# Fitting a nanobody to an archaeal thioredoxin

How do you cover a patch of oily side chains when charged ones sit all around it? Nonpolar groups gain from being hidden from water, while charges are costly to bury without a partner. That was the problem posed by our target, an archaeal thioredoxin, whose site offered a helical stretch of phenylalanine, prolines and leucines bordered by lysines.

The target sequence was: MGEIIESKDKEFKSILEKSKDKLVIVDFHHPKCFPCLLQDPVLEEVSKERDVIIAKHNVMENPRVPSVLKITSVPTLIFVKDNKVVRAKRGFTKKEKLEEIIDEIEQGGEE

The starting binder, a nanobody of 122 residues, was: QVQLQESGGGLVQAGGSLRLSCAKSGRTLSVYAMGWFRQAPGKEREFVAAIIFREGIPNYADSVKGRFTILRDKGMNTAYLQMNSLEPEDTAVYYCAALLKRRPKPRREEFWGQGTQVTVSS

Predicted complex (target, then binder):
């Protein structure tokens, strides 16, 4: 259904291009971030239930995109559709809230 | 089989203190990290503090730095959140969360407590 992929600074443009086909959710995280670690099972569940791409971006290994996008805290989710950031959510996002955001984007997805 | 046993909440006057505790039950799975989130009425659940058990390294949300201290007791599989200089804005349900690991397997499993009400009156 959906998938989880790795996002790196060098390949970020190609990650955004995938948003022309389906919603891309970029998860800015790092491995010593307790709320980020709790976010992982939520993202795994959503990827199995929704037709979305989860792109995981480690900010410690790939700091350039976070800097350009002014990502100042982790976890932060950005929602990308048609090569545009349409929503940003800072902090741990429980599954119910994440699905609410996805529904809102899909309902308001005018082109 | 694993449960998180939470205690220490209640009602306190502004400027007061409370100490929350969260203890892992059961002998399976070891604790990698424990922490707290909180959720006030009409607001989203937000991170408060966490501690990595092996190193004892704490992390805090900016809103609580200098007022809250997180500690752990490895032998008791317990974390404590000392909350000083409480403000009405700290009023929320506080949820303990734990990341546990199974030896020798590397995968971590998350567990959540049922929540403890903390109410700070002005």
């Amino acid at each position: 259904m959906g998938e989880i992929i790795e996002s790196k600074d060098k390949e970020f443009k190609s990650i955004l291009e995938k948003s022309k086909d389906k919603l891309v959710i970029v998860d800015f995280h790092h491995p010593k971030c307790f709320p980020c670690l709790l976010q992982d099972p939520v993202l795994e569940e959503v990827s199995k239930e929704r037709d979305v791409i989860i792109a995981k971006h480690n900010v410690m290994e790939n700091p350039r995109v976070p800097s350009v996008l002014k990502i100042t805290s982790v976890p932060t989710l950005i929602f990308v559709k048609d090569n545009k950031v349409v929503r940003a959510k800072r902090g741990f996002t429980k599954k119910e809230k994440l699905e609410e955001i996805i529904d809102e984007i899909e309902q308001g997805g005018e082109e | 089989q694993v449960q998180l046993q939470e205690s220490g909440g209640g009602l306190v006057q502004a400027g007061g203190s409370l100490r929350l505790s969260c203890a892992k039950s059961g002998r399976t799975l070891s604790v990698y990290a424990m922490g707290w989130f909180r959720q006030a009425p009409g607001k989203e659940r937000e991170f408060v503090a966490a501690i990595i058990f092996r190193e004892g390294i704490p992390n805090y949300a900016d809103s609580v730095k200098g007022r809250f201290t997180i500690l752990r007791d490895k032998g008791m599989n317990t974390a404590y959140l000392q909350m000083n200089s409480l403000e009405p804005e700290d009023t929320a349900v506080y949820y303990c969360a734990a990341l546990l690991k199974r030896r020798p397997k590397p995968r971590r499993e998350e567990f959540w407590g049922q929540g403890t009400q903390v109410t700070v009156s002005s």

Nobody measured binding here; every structure and outcome was a computed prediction. Residues are numbered sequentially along each chain, without an antibody numbering scheme.

In the starting model, target Phe34 was surrounded by binder Ala33, Ala50, Ala97 and Leu99 from the CDR loops, and by Phe37 and Phe47 from the framework. Binder Phe37 and Trp112 lay against target Leu38 and Phe92, while binder Glu44 formed salt bridges with target Lys89 and Lys97. A script chose the replacements, always in the binder, and each variant was built on and compared with the best design so far, which we will call the baseline.

## 1. Leu99 to Trp

We began in CDR3, where Leu99 rested against target Phe34, Leu37 and Leu38. With Trp in its place, the variant was predicted to underperform the baseline. No reliable pose emerged, but the large indole ring may have overfilled a space that suited leucine.

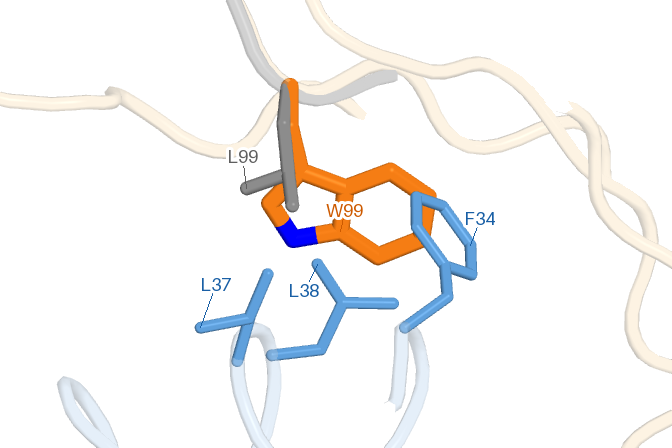
Leu99 to Trp, overlaid on the earlier pose, with the old side chain gray, the new one orange, and target Phe34, Leu37 and Leu38 blue. Here and below, any dashes link polar atoms that lie close in one sampled model; only those that persist from model to model count as bonds in the text.

## 2. Ala33 to Ile and Met34 to Ile

In CDR1, Ala33 contacted target Phe34, which binder Met34 only grazed. When both became Ile, predicted binding went down. The model could not place this variant with confidence, and neither replacement could be blamed alone.

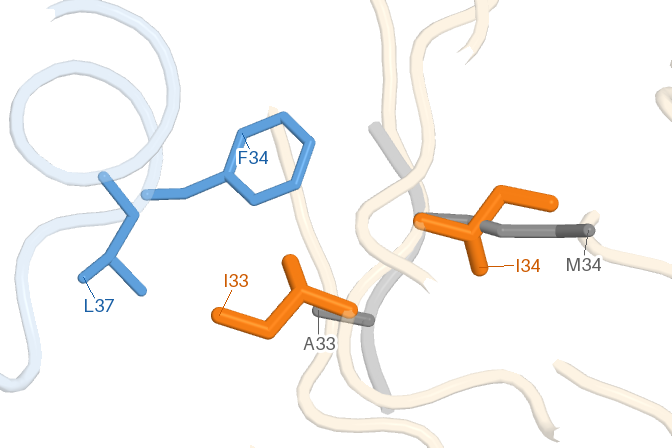
Ala33 to Ile and Met34 to Ile, overlaid on the earlier pose, with target Phe34 and Leu37.

## 3. Gly35 to Thr and Ala50 to Ser

Gly35 in CDR1 brushed target Phe34, and Ala50 in CDR2 sat against it. Our model suggested that Thr and Ser together hindered recognition. The pose was uncertain; possibly the added bulk and hydroxyl groups, which need hydrogen-bond partners, suited that nonpolar ring poorly.

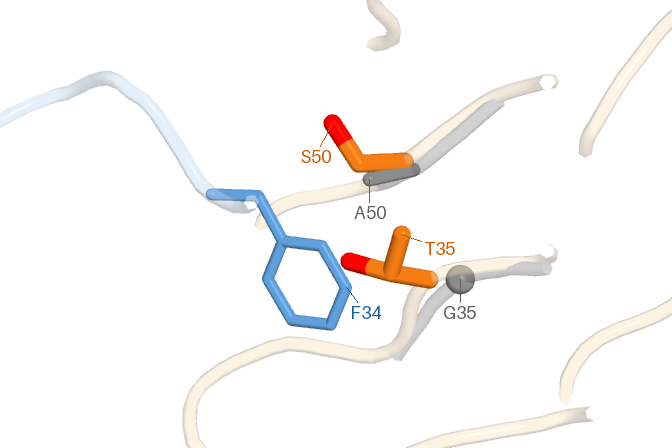
Gly35 to Thr and Ala50 to Ser, overlaid on the earlier pose, with target Phe34.

## 4. Ala33 to Val

Here Ala33, whose methyl group met target Phe34, was replaced on its own. For the Val variant, predicted affinity declined. There was no dependable pose to inspect, though a branched side chain may have been awkward so near the ring.

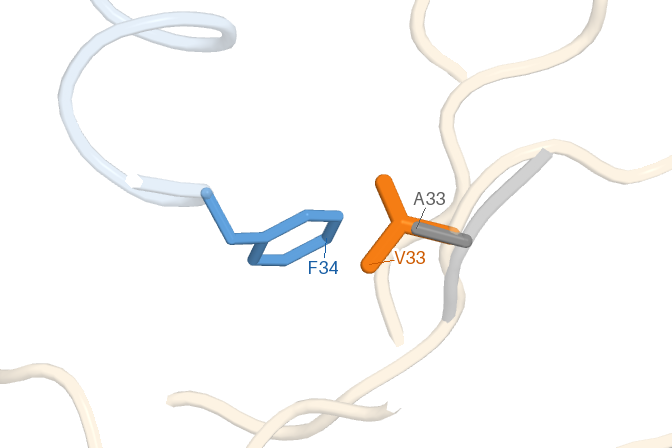
Ala33 to Val, overlaid on the earlier pose, with target Phe34.

## 5. Tyr32 to Ile and Glu110 to Asp

Tyr32 in CDR1 just reached target Leu37, while Glu110 in CDR3 lay along target Leu38 and Pro41. Carrying Ile and Asp, the nanobody was expected to bind more weakly than the baseline. Its placement was unresolved. Shorter Asp might have held its charge nearer the nonpolar surface, but losing the Tyr ring could also have mattered.

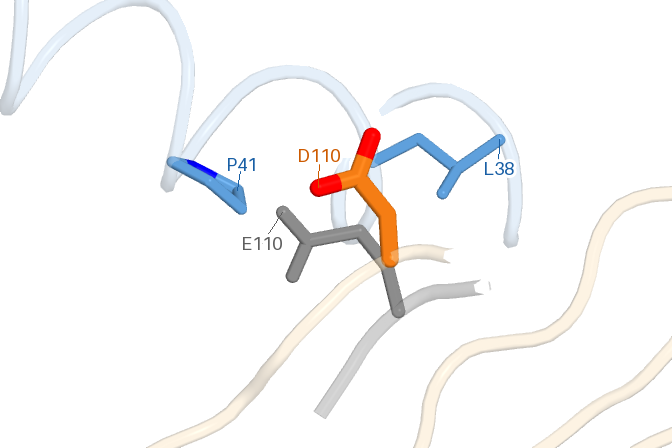
Glu110 to Asp, with target Leu38 and Pro41.

## 6. Ala33 to Ile and Glu110 to Ala

This variant altered Ala33, next to target Phe34, and Glu110, next to target Leu38 and Pro41. Introducing Ile and Ala gave no real shift in computed binding, so the baseline stayed. Ile33 still met target Phe34, while Ala110 only skimmed target Pro41. Position 33 could evidently hold a larger residue in this setting, although a cost at one site might have masked a gain at the other.

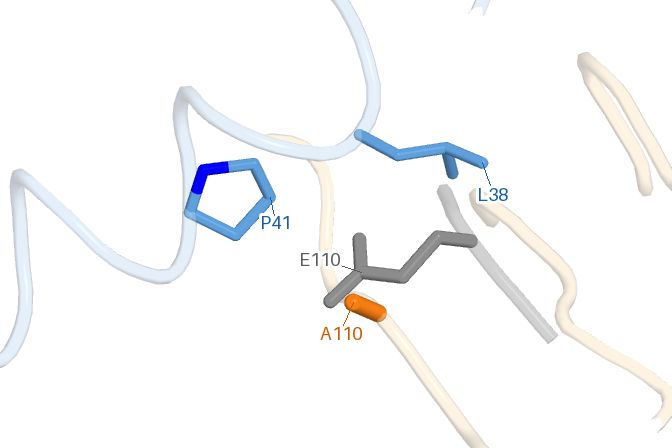
Glu110 to Ala, with target Leu38 and Pro41.

## 7. Arg107 to His

Arg107 in CDR3 made only glancing contact with the target's Glu44. With His there, the variant roughly matched the baseline in predicted binding and was not kept. His107 found no lasting partner on the target, suggesting that the opposite charges had contributed little.

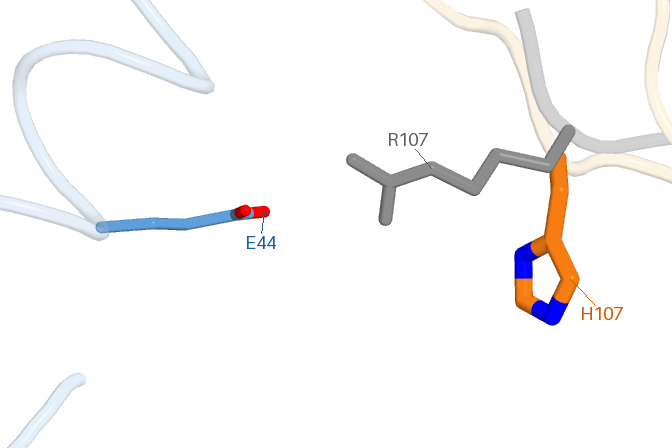
Arg107 to His, with target Glu44.

## 8. Gly35 to His

Binder Gly35, with no side chain, lay just within reach of target Phe34. When it became His, modelled binding fell. No convincing pose was found. Perhaps glycine's contribution was the room it left for the target's ring.

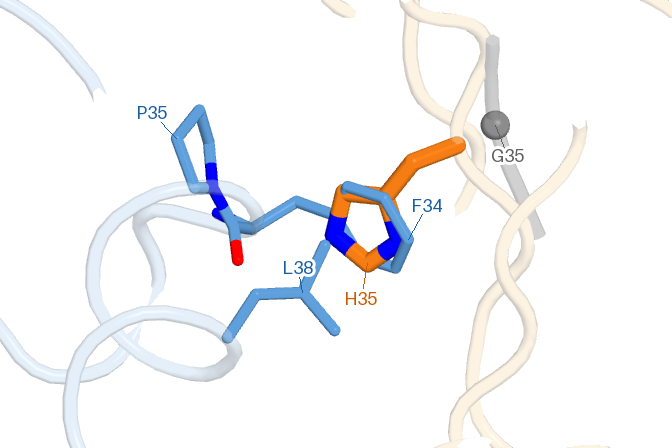
Gly35 to His, overlaid on the earlier pose, with target Phe34, Pro35 and Leu38.

## 9. Gly35 to Gln

The same glycine, lightly touching target Phe34, next became Gln, which is more flexible than His. The model suggested that this impaired recognition. Again the pose was uncertain, and the shared result with Thr, His and Gln hinted at a lack of space, though all were also polar.

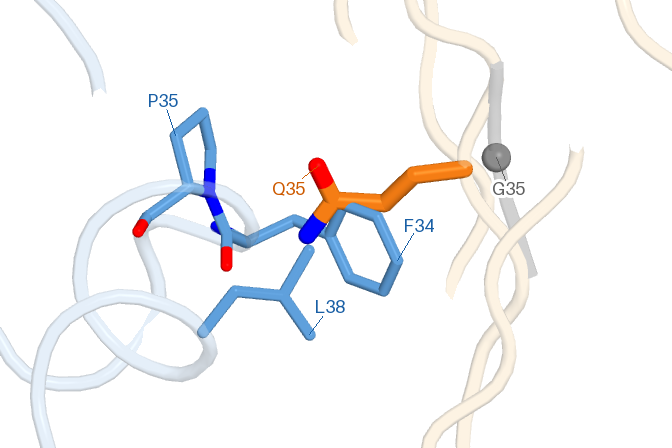
Gly35 to Gln, overlaid on the earlier pose, with target Phe34, Pro35 and Leu38.

## 10. Glu110 to Pro

Glu110, lying against target Leu38 and Pro41, was now replaced alone. For the Pro variant, predicted affinity improved, and it became the baseline. Pro110 kept the contact with target Pro41 but not Leu38, so added contacts did not explain the gain. Proline's ring restricts the backbone, and it may have steadied CDR3 while removing a charge from beside nonpolar residues.

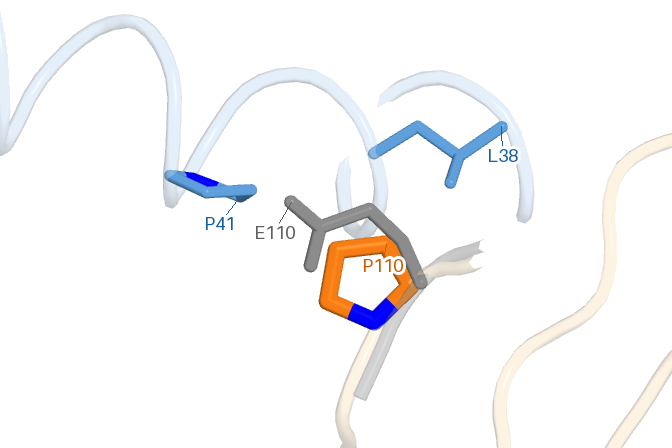
Glu110 to Pro, with target Leu38 and Pro41.

## 11. Pro110 to Trp

The new Pro110, resting on target Pro41, was then exchanged for Trp. This variant was predicted to fall far short of the baseline. It had no trustworthy pose. Being nonpolar was apparently not enough here; compactness or backbone restraint probably counted too.

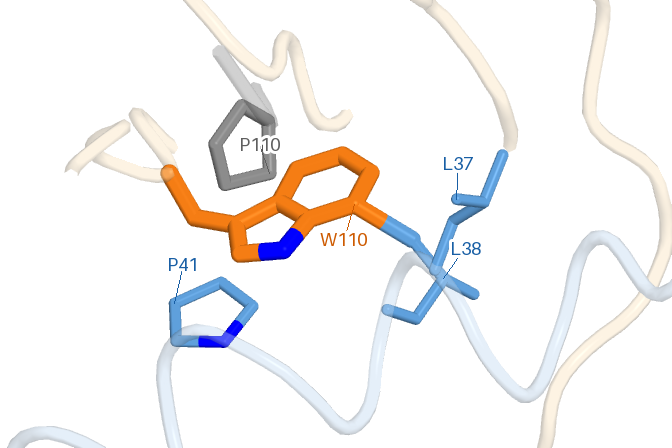
Pro110 to Trp, with target Leu37, Leu38 and Pro41.

## 12. Gly35 to His and Leu99 to Lys

Gly35 grazed target Phe34, and Leu99 covered target Phe34, Leu37 and Leu38. When they became His and Lys, predicted binding dropped steeply. The model settled on no clear arrangement. His35 had already been unfavorable alone, and burying a lysine charge may have added to the cost.

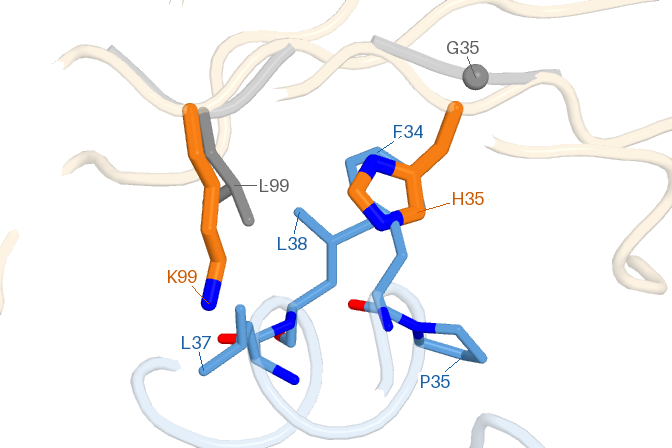
Gly35 to His and Leu99 to Lys, overlaid on the earlier pose, with target Phe34, Pro35, Leu37 and Leu38.

## 13. Arg108 to Leu

Arg108 in CDR3 had no consistent contact with the target. Carrying Leu there, the nanobody was predicted to bind more strongly, and Leu108 joined Pro110 in the baseline. The leucine lay against target Leu37, and binder Phe47 regained a contact with target Phe34 seen at the start. Covering more of the oily helix was the likely benefit.

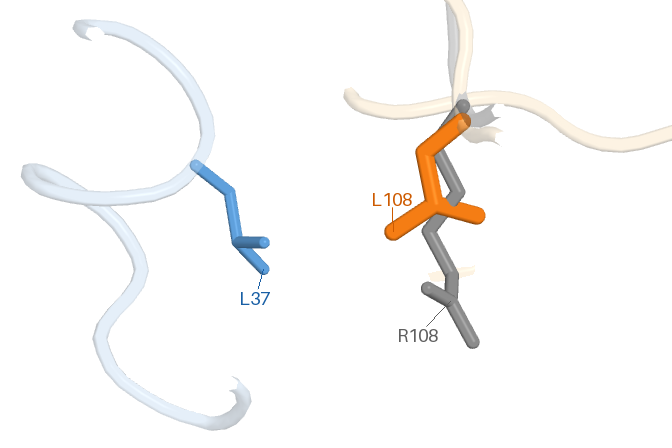
Arg108 to Leu, with target Leu37.

## 14. Ala97 to Tyr

Ala97 in CDR3 was tucked against target Phe34 and Leu38. Introducing Tyr brought a large decline in computed binding. No reliable pose remained, plausibly because a phenol ring could not fit where a methyl group had been.

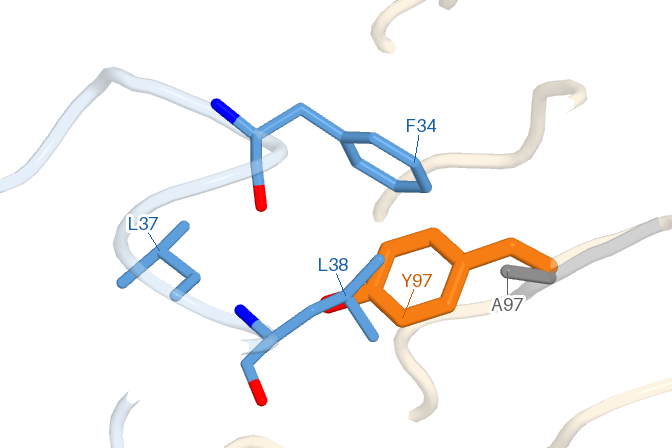
Ala97 to Tyr, with target Phe34, Leu37 and Leu38.

## 15. Tyr32 to Phe

This replacement removed the hydroxyl from Tyr32, which brushed target Leu37. Our model suggested that recognition was essentially unaffected, and Tyr stayed in the baseline. Phe32 touched the same leucine just as lightly, so the hydroxyl seemed to do little at the interface.

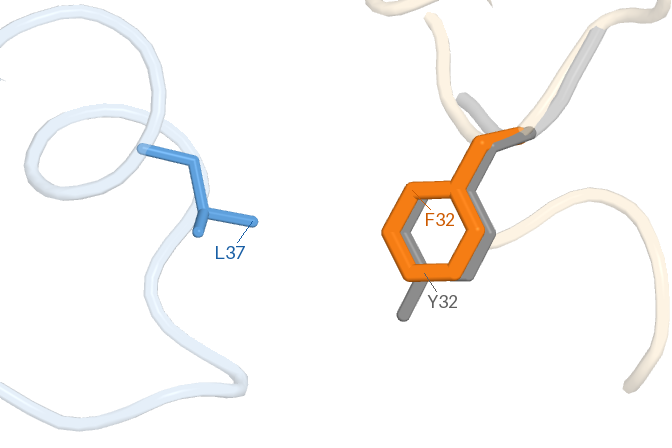
Tyr32 to Phe, with target Leu37.

## 16. Ala97 to Trp

We returned to Ala97, beside target Phe34 and Leu38. For the Trp variant, predicted affinity declined sharply. The binder could not be placed with any certainty. As with Tyr, the simplest reading was too much bulk at the center of the interface.

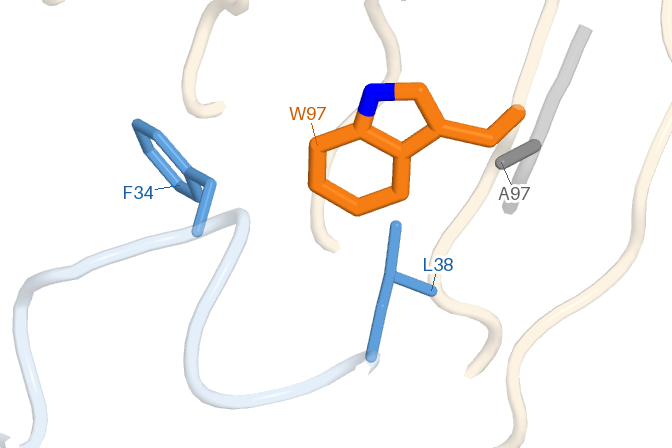
Ala97 to Trp, with target Phe34 and Leu38.

## 17. Ile52 to Trp and Phe53 to Trp

Neither Ile52 nor Phe53 in CDR2 had a persistent target contact. Carrying Trp at both, the nanobody was expected to bind more strongly, and it became the baseline. Trp52 reached target Lys32, Cys33 and Leu37, while Trp53 found no regular partner. Elsewhere, binder Glu44 gained packing against target Lys89, and binder Arg45 came near target Lys94, a potentially repulsive pairing. The broad Trp52 ring may have extended the interface, but neither replacement was tested alone.

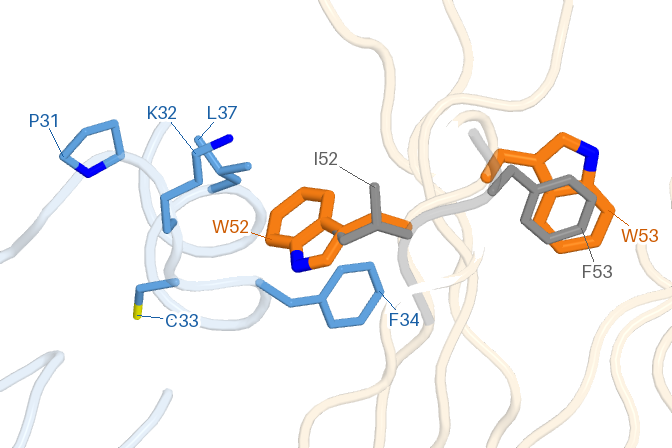
Ile52 to Trp and Phe53 to Trp, with target Pro31, Lys32, Cys33, Phe34 and Leu37.

## 18. Ala33 to Leu

Ala33 still sat against target Phe34. Introducing Leu produced a large loss of predicted binding, so the baseline stood. Leu33 itself contacted that ring, but binder Trp52 lost its contact with target Leu37, and binder Ala97 its contact with target Phe34. In this setting, the longer side chain seemed to keep its own contact at its neighbors' expense.

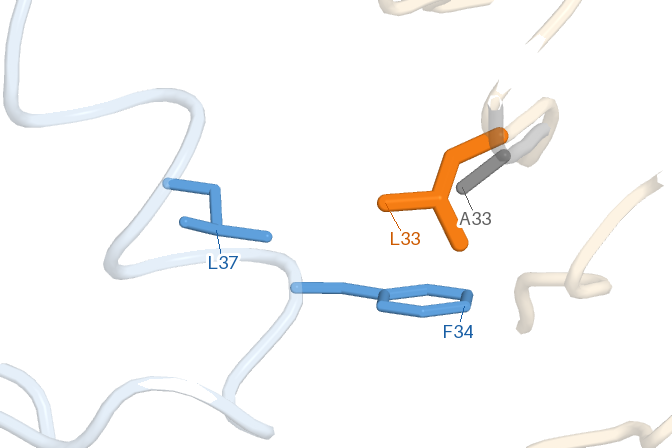
Ala33 to Leu, with target Phe34 and Leu37.

## What the target asked of a binder

The best design was variant 17, which carried Glu110 to Pro, Arg108 to Leu, Ile52 to Trp and Phe53 to Trp. It was predicted to bind far better than the start, with a confidently modelled interface.

Its sequence was: QVQLQESGGGLVQAGGSLRLSCAKSGRTLSVYAMGWFRQAPGKEREFVAAIWWREGIPNYADSVKGRFTILRDKGMNTAYLQMNSLEPEDTAVYYCAALLKRRPKPRLEPFWGQGTQVTVSS

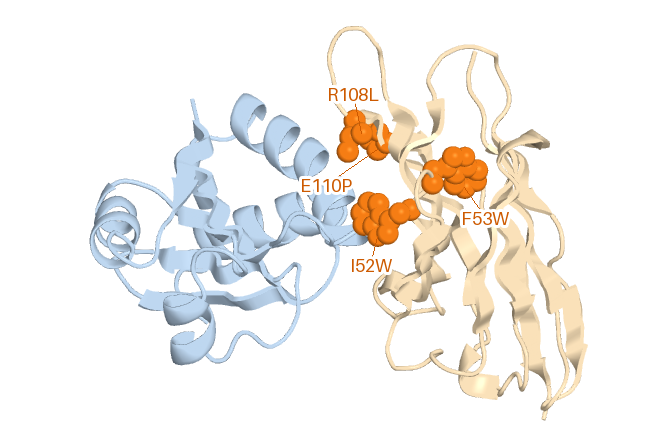
The whole final complex, with the target pale blue, the binder pale orange, and side chains that differ from the start as orange spheres.

Around target Phe34, the predictions favored keeping small binder residues: Ala33, Gly35, Ala97 and, on the evidence of a paired replacement only, Ala50. Leu99 was preferred to Trp for spanning target Phe34, Leu37 and Leu38. The binder's aromatic Phe37, Phe47 and Trp112 completed the nonpolar cover, and its Glu44 kept a salt bridge with target Lys97, though none of these was varied.

The predicted gains came at the edges. They favored compact, rigid Pro at binder position 110, Leu at 108, and the Trp pair at 52 and 53, of which only Trp52 steadily touched the target. Leu108 met target Leu37 when introduced, but was not among the final design's main contacts.

What the predictions discouraged was added bulk near target Phe34, with Ile33 alongside Ala110 the one tolerated exception, as well as Trp at 110 and probably charge at 99. In short, they favored leaving room for the target's central ring and extending nonpolar contact around it.